# Mutating a nanobody against the phosphocarrier protein HPr

The target, bacterial HPr: MISQQVKVQNKIGLHARPASMLVTAADKYQSQITIWNGDRSGNAKSMINLLALRVKMNDVITIQADGIDEKEAVAALTELVESKFGEE

The starting nanobody: EVQLVESGGGLVKPGGSLRLSCAASGFTISDYAMFWFRQAPGKEREFVSAIDDVGETYYADSVKGRFTISRDNAKNSLYLQMNSLRAEDTAVYYCVTFLYRSGLLVDYWGQGTLVTVSS

The predicted pose of the binder on its target:
């Protein structure tokens, strides 16, 4: 199990479009992937869980993965967040 | 106290339309993601649609293009406009939200409203 913190810097935060992108990316991996926003956590492969986290611009989230491909999963999702989901 | 009360279900022929309503109380719906789920007889509950706190919408593939989720913040109400209804849309439809309480995600469900599409 590994984790990485990353600051969300896209203006809208983790709304429907970037949440969908994150689910699509997470689904490529076998690892269990959890997103933390403070004491709130959600399954990265669940659109419902991600929207319920209410991640906003400037929130620092934790991407946690546990599984055979955990390093690759954390790296890919961290890069997606750092790219601001292709948004401002 | 969080309450969600659905209405607008009924019997409709294939190709018809219905509009479901959900009156919410105990919280402000514009601050949270709101959801429609449905459960057909003998099946598990399934996601239908969501609207997030900034008004962006998301739909299950099976309903995309036919259903429209919306809300009226002044009335604290959620809606589902269902067009081009099919027999497979027959289900109990639930208004749902998820709120964090002390770090735990707590789900709140209405009692449901029955939609029957009969050929």
């Amino acid at each position: 199990m590994i984790s990485q913190q990353v600051k969300v810097q896209n203006k809208i935060g983790l709304h429907a479009r970037p949440a969908s992108m994150l689910v699509t990316a997470a689904d490529k991996y076998q690892s269990q992937i959890t997103i933390w926003n403070g004491d709130r956590s959600g399954n990265a492969k669940s659109m419902i869980n991600l929207l319920a986290l209410r991640v906003k611009m400037n929130d620092v989230i934790t991407i946690q993965a546990d599984g055979i491909d955990e390093k690759e999963a954390v790296a890919a999702l961290t890069e997606l967040v750092e790219s601001k989901f292709g948004e401002e | 106290e969080v309450q969600l009360v659905e209405s607008g279900g009924g019997l409709v022929k294939p190709g018809g339309s219905l509009r479901l309503s959900c009156a919410a109380s105990g919280f402000t719906i514009s601050d949270y993601a709101m959801f429609w789920f449905r459960q057909a007889p003998g099946k598990e509950r399934e996601f239908v649609s969501a609207i997030d706190d900034v008004g962006e919408t998301y739909y299950a593939d099976s309903v995309k293009g036919r259903f429209t989720i919306s809300r009226d913040n002044a009335k604290n109400s959620l809606y589902l406009q269902m067009n081009s209804l099919r027999a497979e849309d027959t289900a109990v439809y639930y208004c749902v939200t998820f709120l964090y309480r002390s770090g735990l995600l707590v789900d709140y469900w209405g009692q449901g409203t029955l939609v029957t599409v009969s050929s």

The site spans HPr's helical residues A16, R17, M47, I48, N49, L51, A52 and L53, strand residues R40 and S41, and loop residues I12, H15, D39, R54 and K56. Numbering runs sequentially along each chain, without an antibody scheme.

All structures here are models, so read every effect on binding as a prediction. Each mutant is made from, and compared with, the template: the best nanobody so far.

## 1. D52L and Y100L

What happens when leucine replaces both D52 in CDR2 and Y100 in CDR3?

The pair is computed to be unfavorable. In the template, D52 hydrogen-bonds to the backbone of HPr's A16, while Y100 lies against target R40 and bonds to the backbone of S41. Leucine side chains can make neither bond, which may be why the mutant cannot be placed reliably.

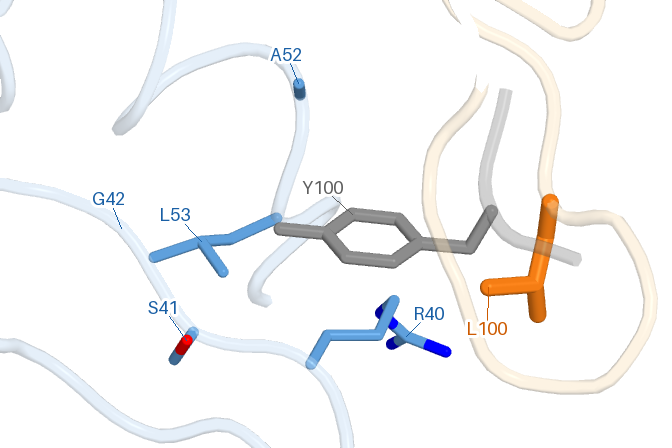
Y100L laid onto the template's pose, with the old side chain gray, the new one orange, and target residues including R40 and S41 blue. Throughout, dashed lines are the polar contacts of just the one model drawn; the description keeps to bonds found in a majority of the models.

## 2. F98W and Y100D

How does CDR3 respond to F98W with Y100D?

This mutant is computed to be unfavorable, and its position on HPr is uncertain. The template's F98 rests on target I48. Tryptophan may crowd that spot, or aspartate may be too short to replace the tyrosine ring along target R40.

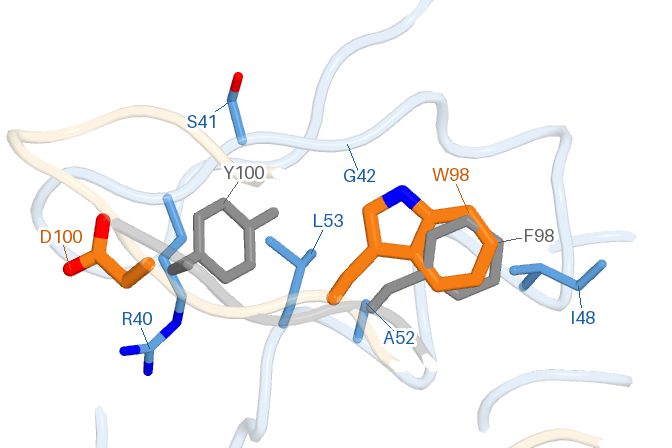
F98W and Y100D near target R40, S41 and I48.

## 3. E56D and Y58F

What follows from two conservative CDR2 mutations, E56D and Y58F?

Together they are computed to be unfavorable. The template's E56 contacts HPr's H15 and A16 and hydrogen-bonds to the A16 backbone, while Y58 meets target M47. One side chain loses a methylene and the other a hydroxyl, but no dependable complex emerges to show which matters.

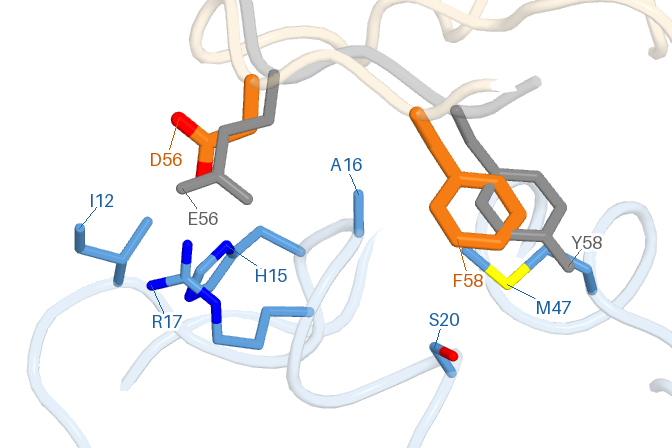
E56D and Y58F beside target H15, A16 and M47.

## 4. D52S and G103P

How does D52S in CDR2 fare alongside G103P in CDR3?

The combination is computed to be unfavorable, with no clear binding mode. Serine may fall short of the bond that D52 makes to the backbone of target A16. G103 only grazes target D39, but proline could restrict the shape of its loop.

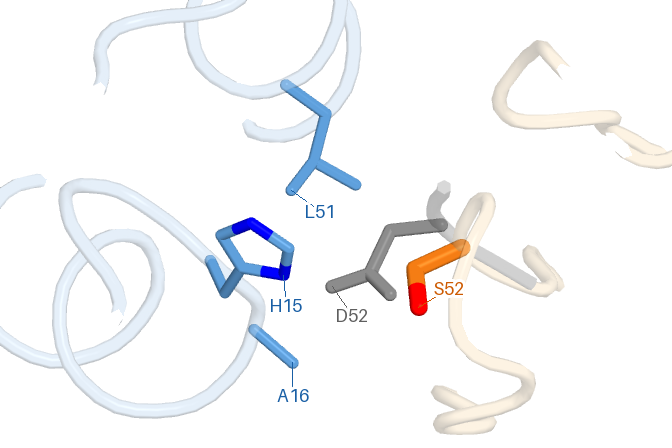
D52S with target H15, A16 and L51.

## 5. E56D

What does E56D do alone?

By itself it is computed to be unfavorable, and the nanobody's placement is again unresolved. Since the charge is unchanged, glutamate's extra reach toward HPr's H15 and A16 probably matters. This mutation could account for mutant 3, leaving the effect of Y58F open.

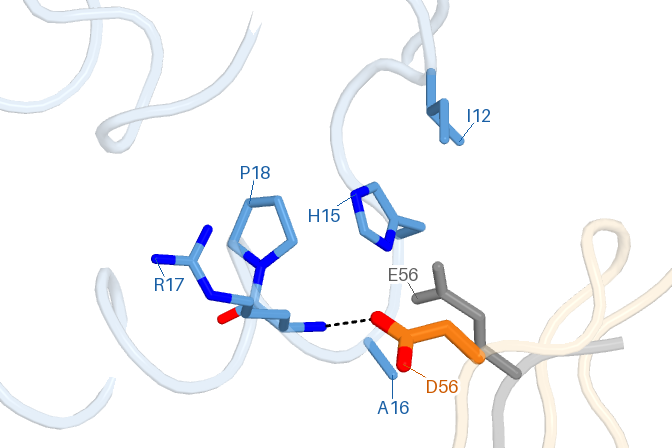
E56D beside target H15, A16 and R17.

## 6. D31N and F35I

What is the effect of D31N and F35I, both in CDR1?

They are computed to be unfavorable and yield no trustworthy pose. The template's D31 bonds to target R54 through its backbone, which asparagine could also do. Losing the F35 ring from target I48 seems the likelier cause, although D31N also removes a charge near an arginine.

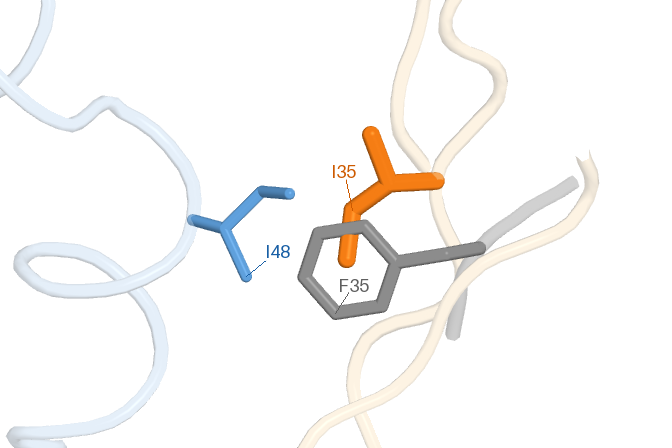
F35I next to target I48.

## 7. F35N and L105D

How do the polar substitutions F35N in CDR1 and L105D in CDR3 perform?

The result is computed to be unfavorable. In the template, F35 covers HPr's I48 and L105 touches HPr's A52. The mutant has no reliable pose to inspect, but polar groups would plausibly pay to shed water against these nonpolar side chains.

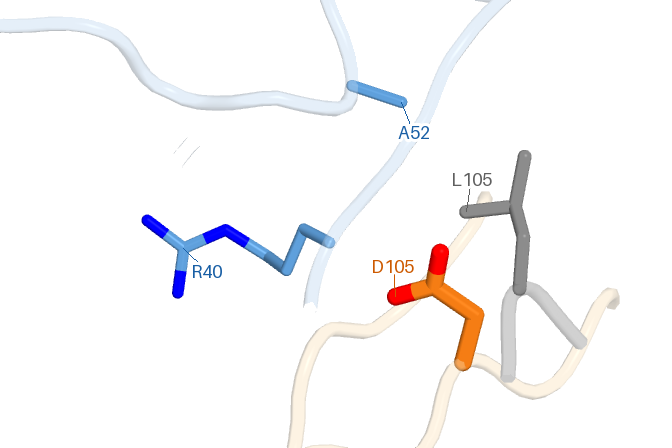
L105D laid onto the template's pose, near target R40 and A52.

## 8. A33E

What happens when A33E puts a longer, charged side chain into CDR1?

It is computed to be about neutral. A33 only brushes target L51, whereas E33 hydrogen-bonds to target S46 and the backbones of M47 and I48, and also leans on I48. The nanobody sits differently, however, and that shift or the cost of burying a charge may cancel the new bonds. The starting design remains the template.

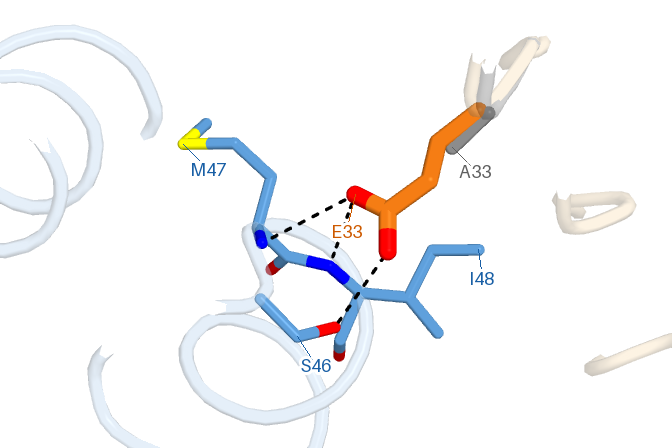
A33E with target S46, M47 and I48, the old binder laid onto the new pose.

## 9. Y100F and D107E

What comes of pairing Y100F with D107E in CDR3?

This pair is computed to be favorable, and both mutations enter the template. Without the hydroxyl, F100 gives up the bond to the backbone of target S41, but it keeps target R40 and adds A52 and L53. Binder position 107 has no persistent contact before or after. Broader nonpolar packing is a plausible explanation, though neither mutation is tested alone.

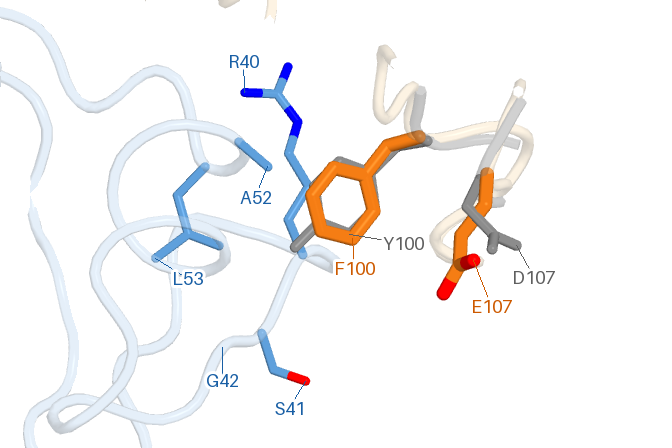
Y100F and D107E, with target R40, S41, A52 and L53.

## 10. F35Y and Y58F

What if CDR1 gains a hydroxyl through F35Y while CDR2 loses one through Y58F?

The exchange is computed to be strongly favorable, and both mutations carry forward. Y35 stays on HPr's I48, although framework F37 loses its contact there. Where Y58 meets only target M47, F58 also reaches A16 and L51. The less polar ring may settle better into this hydrophobic patch, but the gain belongs to the pair.

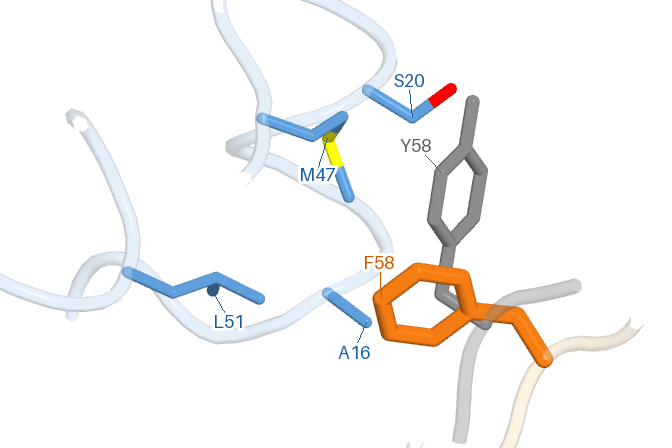
Y58F among target A16, S20, M47 and L51.

## 11. V54T

How much does V54T in CDR2 matter?

It is computed to be strongly unfavorable, leaving no convincing arrangement of the complex. V54 nestles against HPr's I12 and H15. Threonine has nearly the same shape but swaps a methyl for a hydroxyl, suggesting that this contact depends on being nonpolar.

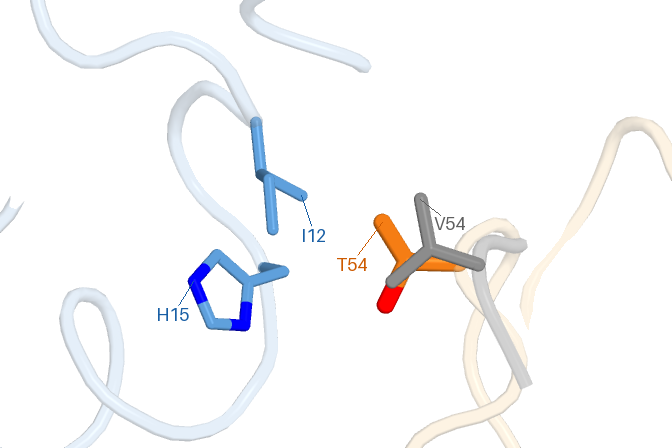
V54T laid onto the template's pose, beside target I12 and H15.

## 12. D53E and F98I

Where do D53E in CDR2 and F98I in CDR3 lead?

The mutant is computed to be strongly unfavorable, and its pose is in doubt. The template's D53 forms a salt bridge with target K56, and F98 presses on target I48. A longer acid could misalign the bridge, and isoleucine could leave a gap where the ring sits.

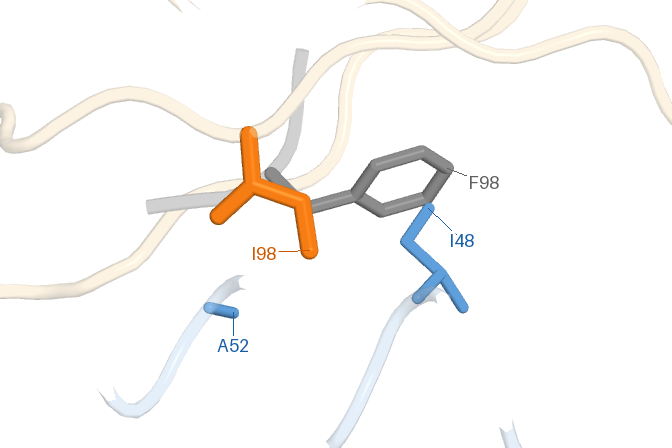
F98I near target I48 and A52.

## 13. E56D and F100Y

What happens when E56D accompanies F100Y, a return to tyrosine?

These mutations are computed to be strongly unfavorable. In this template E56 hydrogen-bonds to HPr's H15 and touches A16; D56 keeps the bond and lies against H15 but loses A16. Y100 regains the backbone bond to target S41 and loses target L53.

Elsewhere, binder F37 and L105 pick up target I48 and A52 respectively, while F58 loses target A16 and L51. The recovered contacts apparently cannot repay the lost packing.

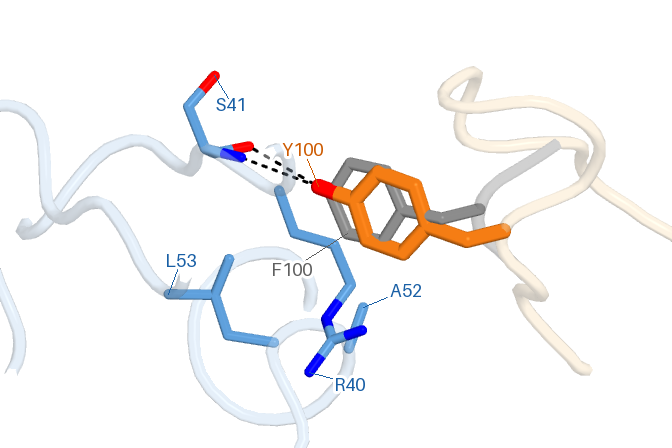
F100Y with target R40, S41, A52 and L53.

## 14. L99I

Does swapping isomers in CDR3, with L99I, make a difference?

The swap is computed to be favorable and joins the template. Neither side chain keeps a steady hold on HPr, yet over in CDR2, E56 gains contact with target R17 and a hydrogen bond to its backbone. Isoleucine's branching may act indirectly through loop shape, but the contacts do not show how.

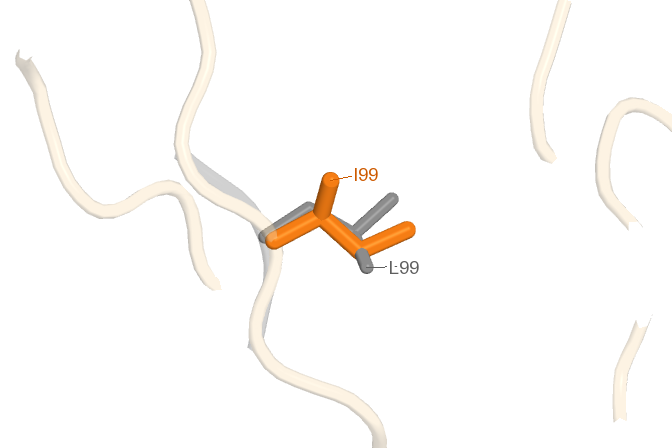
L99I, with no target residue close enough to be drawn.

## 15. E56D and F100Y

How do E56D and F100Y fare with I99 in place?

Here the pair is computed to be unfavorable. D56 retains the bond to HPr's H15 but loses A16 and R17. Y100 keeps target R40, A52 and L53 and adds the S41 backbone bond, so the visible losses point toward the shortened acid.

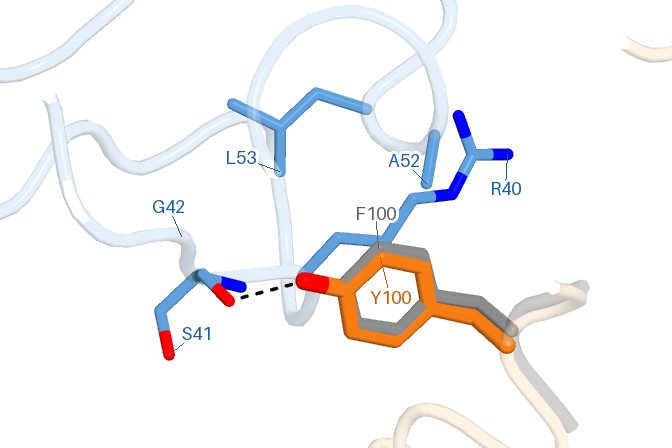
F100Y beside target R40, S41, G42, A52 and L53.

## 16. E56D and F58L

What results from combining E56D with F58L in CDR2?

This combination is computed to be strongly unfavorable. D56 again holds only the bond to target H15. L58 touches target A16 but no longer M47 or L51, which suggests that leucine, though hydrophobic, cannot span the patch as a phenyl ring does.

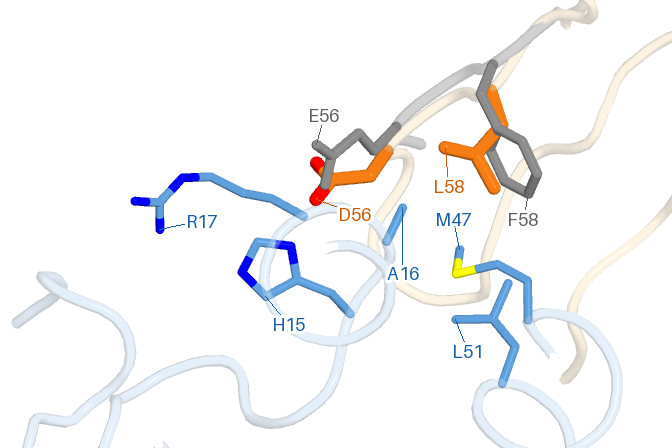
F58L and E56D with target H15, A16, R17, M47 and L51.

## 17. Y35H and F100I

How does the nanobody take Y35H in CDR1 with F100I in CDR3?

The two are computed to be strongly unfavorable, and no well-defined complex results. Histidine offers HPr's I48 a smaller, more polar ring than Y35 does. Isoleucine lacks the broad face that F100 presents to target R40, A52 and L53. Either could be responsible.

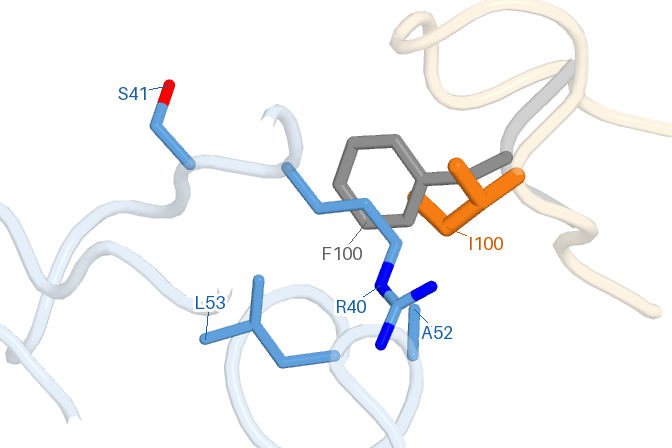
F100I laid onto the template's pose, near target R40, A52 and L53.

## 18. E56L

What if E56L makes this CDR2 position nonpolar?

The mutation is computed to be strongly unfavorable. The hydrogen bonds to HPr's H15 and the R17 backbone disappear, and L56 merely skims target I12, H15 and A16. Taken with E56D, this implies that the position needs both a hydrogen-bond acceptor and the length to deliver it.

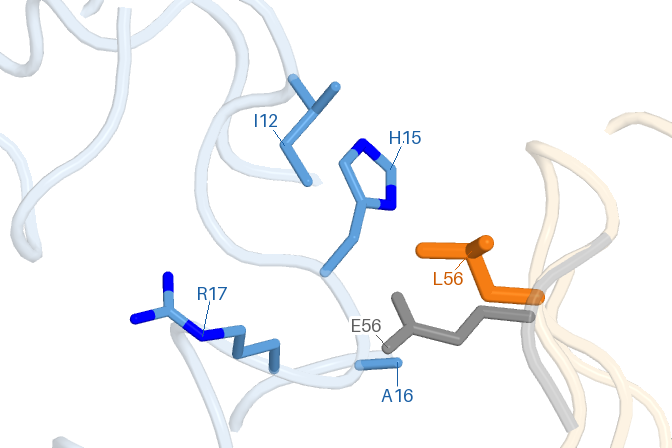
E56L near target I12, H15, A16 and R17.

## 19. Y35F and E56D

What is the outcome of restoring phenylalanine with Y35F while making E56D?

The mutant is computed to be strongly unfavorable. F35 meets target I48 as Y35 does, and binder F37 rejoins it there. D56 keeps its bond to target H15 but loses A16 and R17. Those losses probably contribute, while any role for the Y35 hydroxyl is not evident from the contacts.

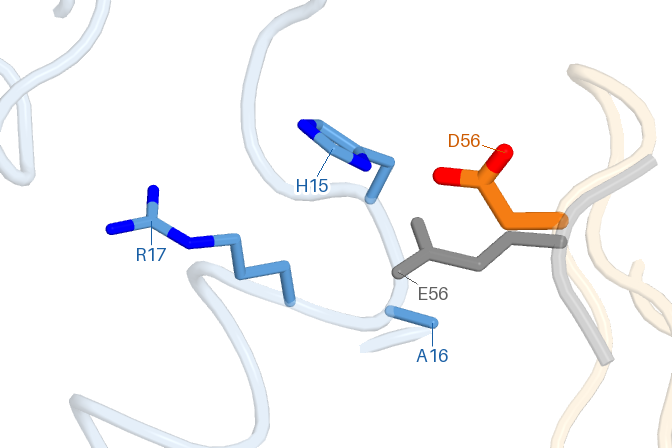
E56D with target H15, A16 and R17.

## What HPr wants from a binder

The best design comes from mutant 14: EVQLVESGGGLVKPGGSLRLSCAASGFTISDYAMYWFRQAPGKEREFVSAIDDVGETFYADSVKGRFTISRDNAKNSLYLQMNSLRAEDTAVYYCVTFIFRSGLLVEYWGQGTLVTVSS

It carries F35Y, Y58F, L99I, Y100F and D107E. Relative to the start, this set is computed to be strongly favorable, and the interface is modeled with confidence.

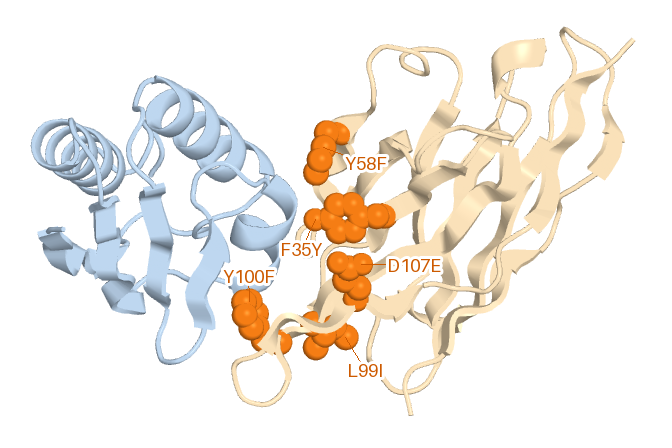
The whole final complex, with HPr pale blue, the nanobody pale orange, and side chains that differ from the start as orange spheres.

The predictions favor aromatic rings over HPr's nonpolar helical surface. Binder F58 spans target A16, M47 and L51; Y35 and F98 meet target I48; and F100 covers target R40, A52 and L53. Phenylalanine is preferred at 58 and 100 and tyrosine at 35, though each preference rests on paired mutations. Isoleucine is favored at 99 despite making no steady contact itself.

Around that core, the models favor polar groups of the right length. Binder E56 reaches target H15 and the R17 backbone, D52 bonds to the backbone of target A16, and D53 pairs with target K56. Nonpolar V54 suits target I12 and H15, while binder D31 and Y32 hold target R54 and A33 rests on target L51.

The clearest things to avoid, each tested alone, are shortening E56, replacing it with leucine, and putting a hydroxyl at binder position 54. Paired mutations also argue against trading the interface rings for aliphatic or small polar side chains. Extra hydrogen bonds, as with A33E, need not improve predicted binding.